# Mutations in an antibody Fv against a sigma-70 region 4 protein

The target was an RNA polymerase sigma-70 region 4 domain-containing protein from Actinomycetes.

Target sequence: MRLAETLDRIDIYRARYGQAREYMAWFLPAWQLLTDDDRFVLEAFFLGDGTQDEAVQRVCDHFYVERASAYQKKSRALARLTSALYGRL

Starting Fv, numbered sequentially along each chain: VH: EVQLVQSGAEVKKPGSSVKVSCKASGYTFNKFDISWVRQAPGQGLEWMGEIILSKGLAYYAQKFQGRVTITADESTSTAYMELSSLRSEDTAVYYCARVRGIWSDGMSYWGQGTLVTVSS VL: NFMLTQPHSVSESPGKTVTISCTRSSGNIYYSWFQWYQQRPGSAPTTVIYRTWGRASGVPDRFSGSIDSSSNSASLTISGLKTEDEADYYCQSYDLQHDVIVFGGGTKLTVL

The two are predicted to dock like this:
């Protein structure tokens, strides 16, 4: 029983750790290369709790820009992250 | 709208056990995890363990391994932390916190805390 | 397992800038990321910084986070200090090797 419990926990840890460590080893260096502005834009659009409209408004308010410019900032920030993750596309 | 409401304060004798509840509302319970963190008077935050609700598996800090059990009841959206063999140094405020994932937003929502006092 | 070491206390005058450090005891901080929590007396902690650099909703832009690989430390910087910033501050990271959450010891910020 104790050995079976230990093996279950090791399997879960390895699967979770292996995937998380490999993903973060690839993702985090790219994220660190971004500017504060790019990270703000990506966090607003993809990591916030709000709606898409709230995200756009947060970017507009932060940069003093209209909604079209906010979406342009989103597209440029994604392109820079993609370039950092995969190289030139 | 997201709320974590914990059970009330408890006074316990050394050698007994305590079970603290954490009722979640305002979100899909099994899409998130619940961590347990305690804070002794005048001390810092100490992570005890968490339950990964999607897997039904709990992880514990080494210090508490063998004394703590973390469980959940999806039908009531409630997580539980049970600490056994209580000692006076277990006197603390016990918090539950929601965890979305290791990258997203950390411990973004906290329960109000449950004071557990261990005294003779 | 690694530990996160914070100064026990820091103090600074209103309007000034303070930096609270969070030093990782072992392993390369390059692959780490950090949350920062603020806790006022008698209250549960609240998040001020996610993912090393991200401000939580409602947190003023005078709060910022950073990482420094040469000192193996994360930092919380608060500029334009206000008396309402007086609180305890905790850094937190993840030990992916051992699948545990690690808190720093906490820093008491006094605004004089």
């Amino acid at each position: 029983m104790r050995l079976a419990e230990t093996l279950d926990r090791i399997d879960i840890y390895r699967a979770r750790y292996g995937q998380a460590r490999e993903y973060m080893a690839w993702f985090l260096p790219a994220w660190q290369l971004l500017t504060d502005d790019d990270r703000f834009v990506l966090e607003a659009f993809f990591l916030g709790d709000g709606t898409q409209d709230e995200a756009v408004q947060r970017v507009c308010d932060h940069f003093y820009v209209e909604r079209a410019s906010a979406y342009q900032k989103k597209s440029r920030a994604l392109a820079r992250l993609t370039s950092a993750l995969y190289g030139r596309l | 709208e997201v709320q974590l409401v914990q059970s009330g304060a408890e006074v316990k004798k050394p050698g007994s056990s305590v079970k603290v509840s954490c009722k979640a509302s305002g979100y899909t319970f099994n899409k998130f995890d619940i961590s347990w963190v305690r804070q002794a008077p005048g001390q810092g935050l100490e992570w005890m363990g968490e339950i990964i609700l999607s897997k039904g598996l709990a992880y514990y800090a080494q210090k508490f391994q063998g004394r703590v059990t973390i469980t959940a009841d999806e039908s009531t959206s409630t997580a539980y932390m049970e600490l056994s063999s209580l000692r006076s140094e277990d006197t603390a405020v016990y918090y539950c916190a929601r965890v979305r994932g290791i990258w997203s937003d950390g411990m973004s929502y906290w329960g109000q805390g449950t004071l557990v006092t261990v005294s003779s | 397992n690694f530990m996160l070491t914070q100064p026990h206390s820091v103090s600074e005058s209103p309007g000034k800038t303070v930096t609270i450090s969070c030093t990782r005891s072992s392993g390369n901080i390059y692959y780490s990321w950090f949350q920062w929590y603020q806790q006022r007396p008698g209250s549960a902690p609240t998040t001020v910084i996610y993912r090393t650099w991200g401000r939580a909703s409602g947190v003023p832009d005078r709060f910022s986070g950073s990482i420094d690989s040469s000192s193996n430390s994360a930092s919380l910087t608060i500029s334009g200090l206000k008396t309402e910033d007086e609180a305890d501050y905790y850094c937190q990271s993840y030990d992916l090797q051992h699948d545990v959450i690690v808190f720093g010891g906490g820093t008491k910020l006094t605004v004089l």

All structures and binding outcomes here were predicted by computer, and none was measured.

## VL Tyr31→Ser and Leu96→Val

With these mutations, predicted binding weakened relative to the running best, the starting Fv. VL Tyr31 in CDR-L1 had rested against target Ala25, and VL Leu96 in CDR-L3 against target Tyr17 and Arg21. Both replacements were smaller and may have covered this helical surface less well, but the mutant could not be placed reliably on the target. It was set aside.

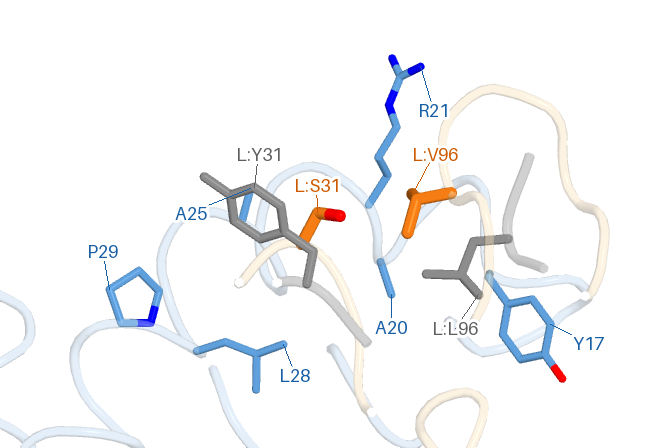
VL Tyr31→Ser and Leu96→Val near target Tyr17, Arg21 and Ala25, with old side chains gray, new ones orange and target residues blue. The close-ups each come from a single predicted structure, whose polar contacts are dashed; a bond that most other predictions lack is treated as absent in the text.

## VL Trp33→Leu, Arg55→Glu and Asp99→Leu

In terms of predicted binding, this set made the Fv far inferior to the running best. VL Trp33 had lain against target Met24, VL Asp99 had met target Tyr13 and Tyr17, and VL Arg55 had only grazed the target. No dependable complex emerged, so the smaller side chain beside Met24 was just one possible cause, alongside the charge changes.

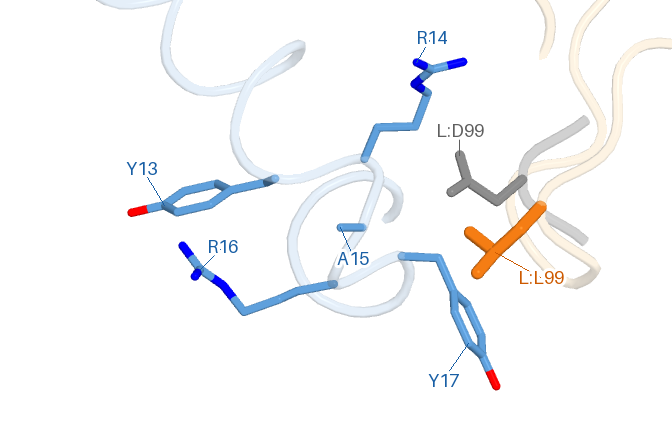
VL Asp99→Leu near target Tyr13, Arg16 and Tyr17.

## VL Tyr30→Leu and His98→Leu

With these leucines built in, the target was predicted to find the Fv an essentially unchanged partner, and neither was kept. VL Tyr30 in CDR-L1 had leaned on target Pro29 and made a backbone hydrogen bond to target Gln32, whereas leucine only brushed target Leu28 and Gln32. VL position 98 had no lasting contact either way. VH Trp103 gained packing against target Leu47, which may have offset the loss.

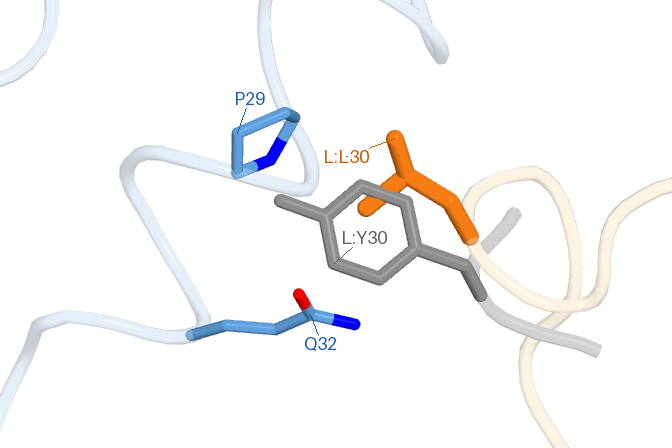
VL Tyr30→Leu beside target Pro29 and Gln32.

## VH Trp103→Ala and Tyr109→Lys, with VL Ser32→Phe

Between this mutant and the running best, the predicted advantage went heavily to the running best. VH Trp103 in CDR-H3 had covered a hydrophobic patch of target Met24, Phe27, Leu28 and Trp31, while VH Tyr109 and VL Ser32 had made only marginal contact. Alanine probably left that patch exposed, although the new phenylalanine could also have crowded target Leu28. The modelled complex was too uncertain to tell.

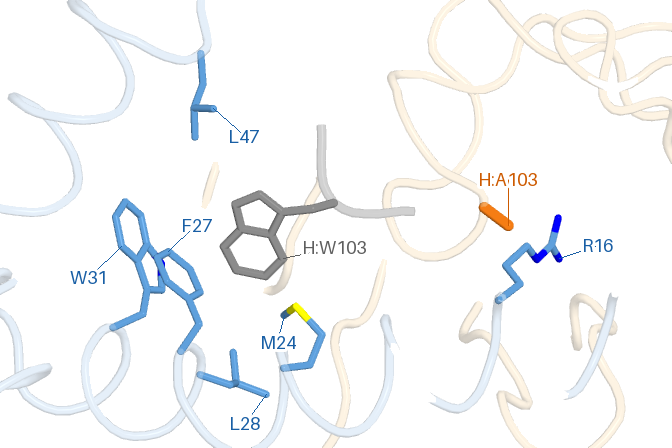
VH Trp103→Ala, overlaid on the earlier pose, with target Met24, Phe27, Leu28 and Trp31.

## VL Tyr30→Thr, Gly54→Tyr and Asp95→Ser

Computed binding for this mutant was greatly weakened relative to the running best. Threonine removed the VL Tyr30 ring from target Pro29, and tyrosine added bulk where VL Gly54 had skimmed target Glu43. VL Asp95 had been in faint contact with target Tyr17. Lost packing and crowding were both plausible, but there was no trustworthy structure to check them against.

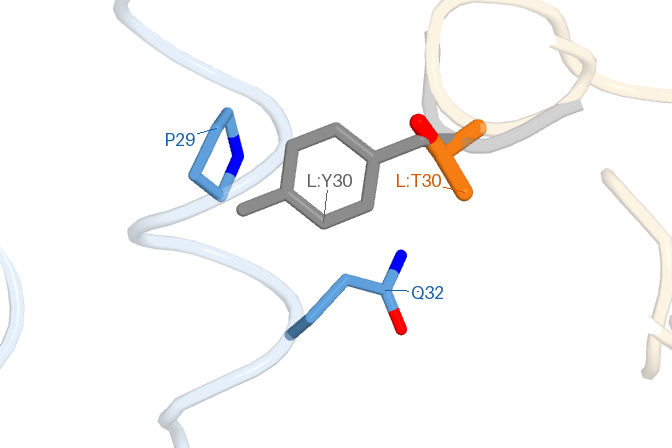
VL Tyr30→Thr beside target Pro29 and Gln32.

## VH Leu57→Ile and Tyr59→Asn, with VL Gly54→Ile

As a binder, this mutant was predicted to be inferior to the running best, and its position on the target was unresolved. VH Tyr59 in CDR-H2 had sat against target Tyr13 and Arg16, while VH Leu57 had no stable contact. The short, polar asparagine may have given up that packing, or the branched VL Ile54 may have fitted poorly beside target Glu43.

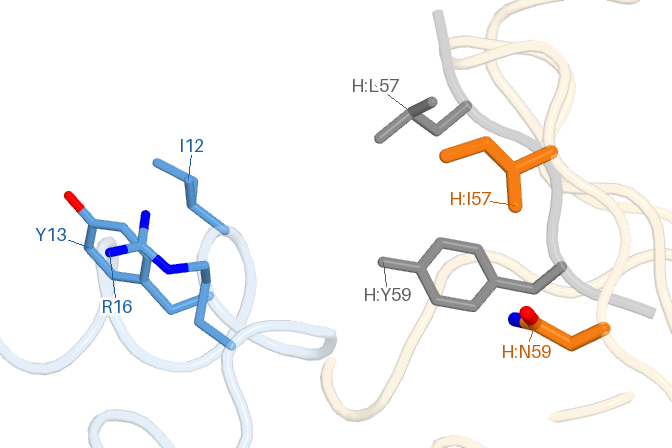
VH Tyr59→Asn and Leu57→Ile near target Ile12, Tyr13 and Arg16.

## VH Ile52→Phe with VL Arg51→Asn

Given these mutations, the target was expected to find the Fv a looser partner. VL Arg51 in CDR-L2 had formed a salt bridge with target Glu43 and lain along target Leu47, whereas VH Ile52 had only just reached target Arg16. Asparagine lacks arginine's charge and length, which made it the likelier cause, though the mutant's own contacts could not be established.

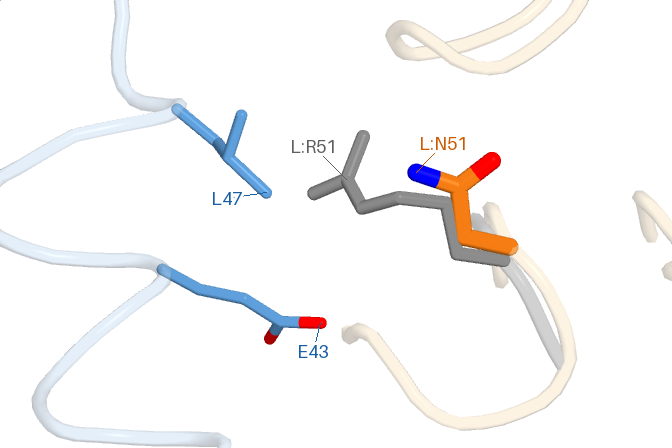
VL Arg51→Asn, overlaid on the earlier pose, with target Glu43 and Leu47.

## VL Tyr30→Leu, Leu96→Val and Gln97→Ile

The computed binding comparison favored the running best over this mutant, which found no well-defined placement. VL Leu30 had already appeared in a neutral mutant, so suspicion fell on CDR-L3. There, valine shortened the side chain facing target Tyr17 and Arg21, and isoleucine replaced a polar group near that arginine. Their effects could not be separated.

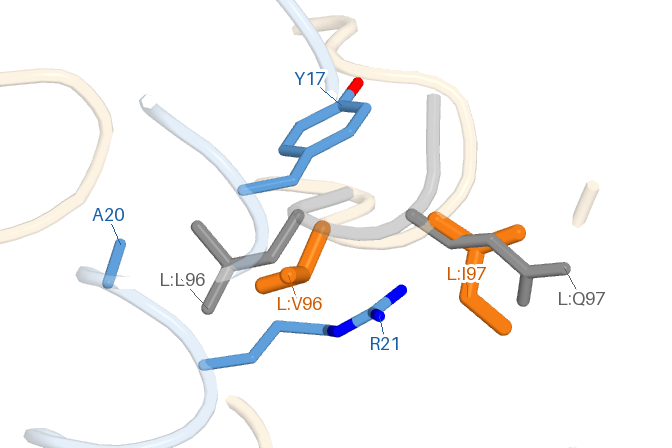
VL Leu96→Val and Gln97→Ile, overlaid on the earlier pose, with target Tyr17, Ala20 and Arg21.

## VH Ile52→Leu, with VL Tyr30→Phe and Gly54→Ser

With this set, predicted binding improved relative to the running best. VL Ser54 hydrogen-bonded to target Glu43, which glycine had scarcely reached. A small hydroxyl group plausibly suited this carboxylate better than the bulky tyrosine or isoleucine tried earlier. VL Phe30 kept the contact with target Pro29 and the backbone hydrogen bond to target Gln32, and also packed against that glutamine. VH Leu52 remained peripheral, near target Arg16.

Elsewhere, VH Trp103 picked up target Leu47, and VH Asp105 no longer sat near the like-charged target Asp49. No single mutation could be credited, and all three were carried forward as the new running best.

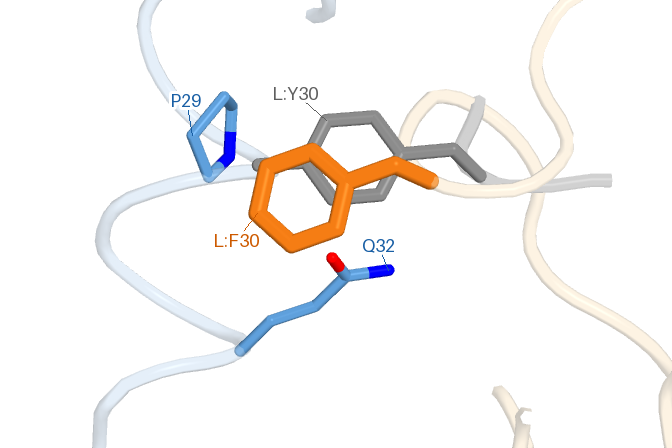
VL Tyr30→Phe beside target Pro29 and Gln32.

## VH Tyr59→Trp, with VL Phe30→Tyr and Leu96→Val

In modelled binding, these mutations made the Fv superior to the running best, and all were kept. The Fv shifted on the target. The restored VL Tyr30 spread across target Ala25, Leu28 and Pro29 and hydrogen-bonded to Gln32, a setting suited to a ring with a polar tip. VL Val96 held target Tyr17 but lost leucine's contacts with Arg21 and Met24, and VH Trp59 found no steady partner.

In the new arrangement, VH Phe32 met target Asp49, VL Tyr31 met target Arg21 and VL Trp33 met target Phe27. VH Arg100 lost a salt bridge to target Asp11, and VH Trp103 left target Ile10 and Phe27. Since VL Val96 had appeared in two losing mutants, its effect may have depended on the surrounding residues.

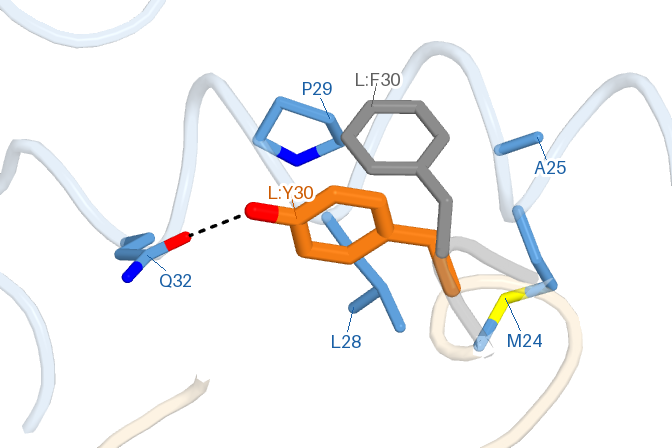
VL Phe30→Tyr, with the old binder overlaid on the new pose, among target Ala25, Leu28, Pro29 and Gln32.

## VL Tyr31→Asn, Trp53→Phe and Gln97→Leu

With these mutations, the target was predicted to find the Fv a much looser partner. VL Trp53 in CDR-L2 had spanned target Leu28, Trp31, Gln32 and Arg39, and VL Tyr31 had covered target Arg21 and Ala25. VL Gln97 had been marginal. No reliable complex was obtained, but reduced aromatic surface against the target's helices was a reasonable explanation.

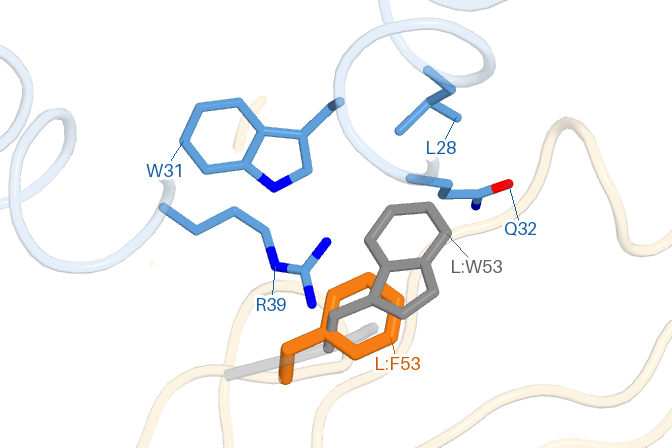
VL Trp53→Phe among target Leu28, Trp31, Gln32 and Arg39.

## VL Tyr30→Thr and Val96→Ile

Against this pair, the running best held a large predicted advantage. VL Thr30 touched only target Gln32, giving up tyrosine's hydrogen bond and its packing across target Ala25, Leu28 and Pro29. VL Ile96 traded target Tyr17 for packing and a backbone hydrogen bond with target Arg21.

The Fv shifted, parting VL Tyr31 from target Arg21 and breaking a salt bridge between VL Arg55 and target Asp36. New contacts from VH Arg100 to the target Leu47 backbone and from VL Ile67 to target Gln32 apparently did not compensate.

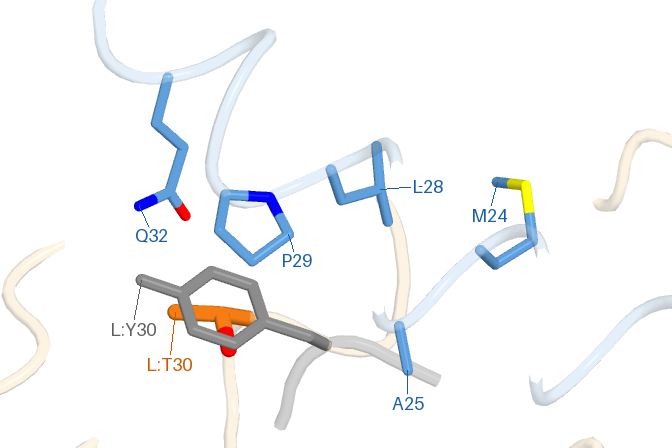
VL Tyr30→Thr among target Ala25, Leu28, Pro29 and Gln32.

## VL Val96→Trp, Gln97→Trp and Asp99→Leu

These mutations sharply weakened predicted binding relative to the running best. VL Val96 had rested on target Tyr17, with VL Gln97 and Asp99 at the fringe of the same site. Two tryptophans may have been too bulky for CDR-L3 against this helix, though the mutant's placement was too doubtful to confirm it.

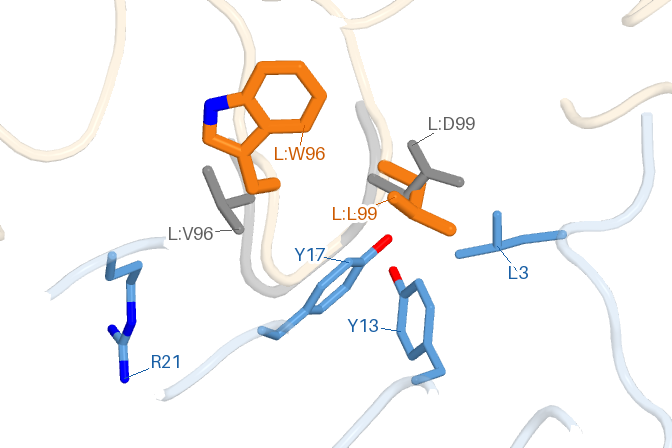
VL Val96→Trp and Asp99→Leu, overlaid on the earlier pose, with target Tyr13, Tyr17 and Arg21.

## VH Leu52→Ile and Trp59→Tyr, with VL Tyr30→Leu

For binding the target, this mutant was computed to be far inferior to the running best. Neither VH position made substantial contact before or after. VL Leu30 merely grazed target Leu28, Pro29 and Gln32, and the Fv moved. As with threonine, VL Tyr31 lost target Arg21 and VL Arg55 lost target Asp36, while VH Arg100 gained the target Leu47 backbone. Leucine had been tolerated in the starting background, so the tyrosine seemingly mattered more once it lay across Ala25 and Leu28.

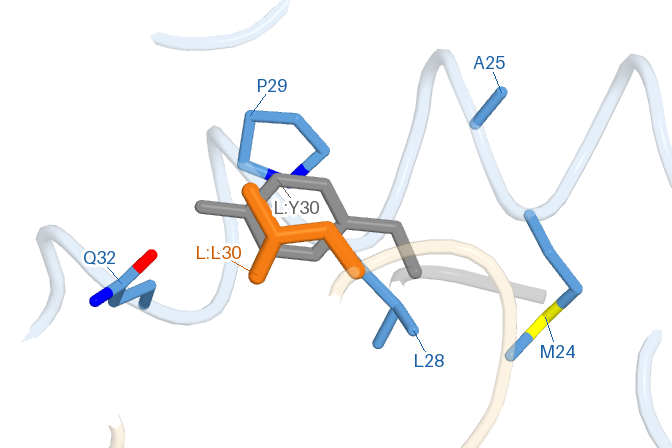
VL Tyr30→Leu among target Ala25, Leu28, Pro29 and Gln32.

## VH Trp59→Tyr with VL Asp99→Gln

With this pair in place, the target was predicted to find the Fv a tighter partner, and the mutant became the running best. VL Asp99 had only skirted target Tyr13 and Tyr17, but the longer, neutral glutamine lay against Tyr17 and hydrogen-bonded to it. VH position 59 had no persistent contact with either side chain. The glutamine was therefore the likelier contributor, although it was not tested alone.

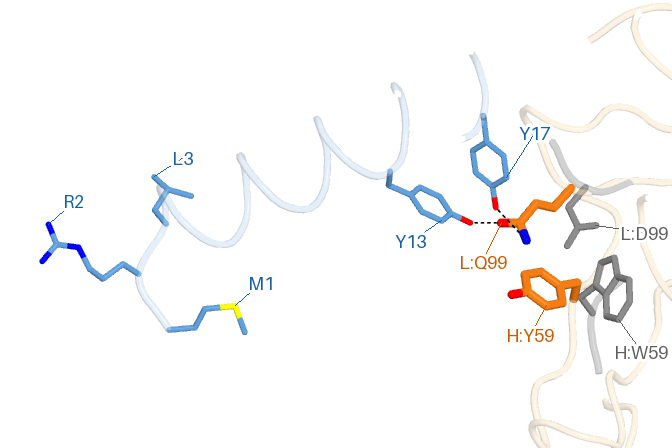
VL Asp99→Gln and VH Trp59→Tyr with target Leu3, Tyr13 and Tyr17.

## VL Tyr30→Trp and Gln99→Phe

Between this mutant and the running best, predicted binding favored the running best. VL Trp30 retained packing on target Ala25, Leu28 and Pro29 and a backbone-to-backbone hydrogen bond with Ala25, but lost both packing and hydrogen bonding with target Gln32. VL Phe99 lost glutamine's hold on target Tyr17. At both sites, a larger aromatic side chain appeared to be a poor exchange for a well-placed polar group.

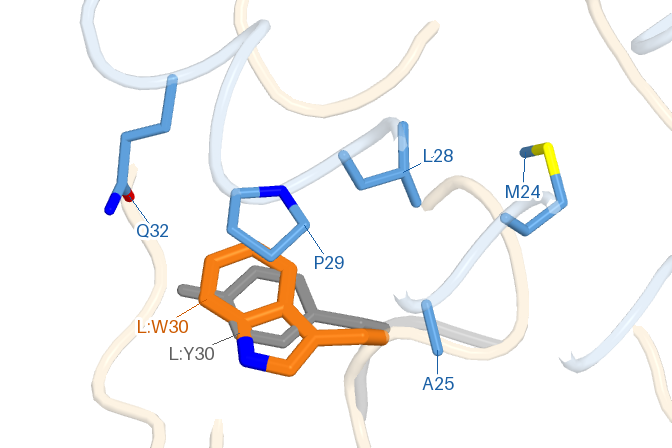
VL Tyr30→Trp among target Ala25, Leu28, Pro29 and Gln32.

## VH Ile52→Leu, with VL Gly54→Ser, Leu96→Val and Asp99→Gln

The best design overall differed from the start by these four mutations. It ranked far higher in predicted binding, and its interface was modelled with moderate confidence.

Final sequence: VH: EVQLVQSGAEVKKPGSSVKVSCKASGYTFNKFDISWVRQAPGQGLEWMGEILLSKGLAYYAQKFQGRVTITADESTSTAYMELSSLRSEDTAVYYCARVRGIWSDGMSYWGQGTLVTVSS VL: NFMLTQPHSVSESPGKTVTISCTRSSGNIYYSWFQWYQQRPGSAPTTVIYRTWSRASGVPDRFSGSIDSSSNSASLTISGLKTEDEADYYCQSYDVQHQVIVFGGGTKLTVL

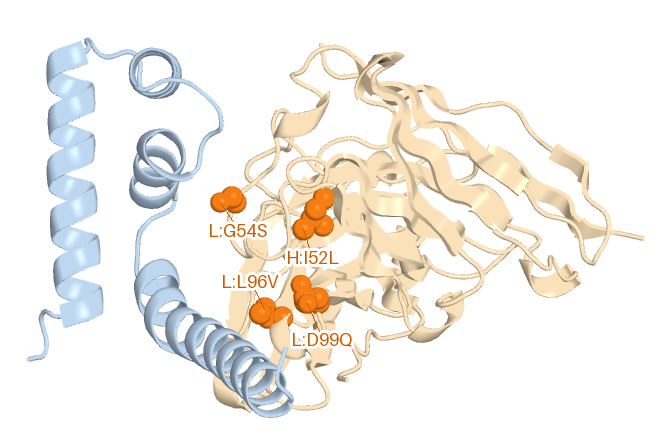
The whole final complex, with the target pale blue, the binder pale orange and side chains that differ from the start as orange spheres.

## What the predictions favored

The predictions favored aromatic cover over the target's helical surface from Ala20 to Gln32, supplied by VL Tyr30, Tyr31, Trp33 and Trp53 and by VH Trp103. At VL position 30, tyrosine combined broad packing with a hydrogen bond to target Gln32, and phenylalanine served in an earlier pose.

The target's acidic residues were matched by positive charges and hydrogen-bond donors. VL Arg51 and the small Ser54 met target Glu43, VL Arg55 met target Asp36, and VH Arg100 met target Asp49. Around target Tyr17 and Arg21, the preferred combination was a compact hydrophobic side chain at VL position 96 and a neutral amide at VL position 99.

Predicted binding generally fell in mutants that shrank the interface aromatics, removed VL Arg51, or put bulk at VL position 54 or in CDR-L3. Every mutant carried several mutations, so these preferences were inferred from combinations and their contacts.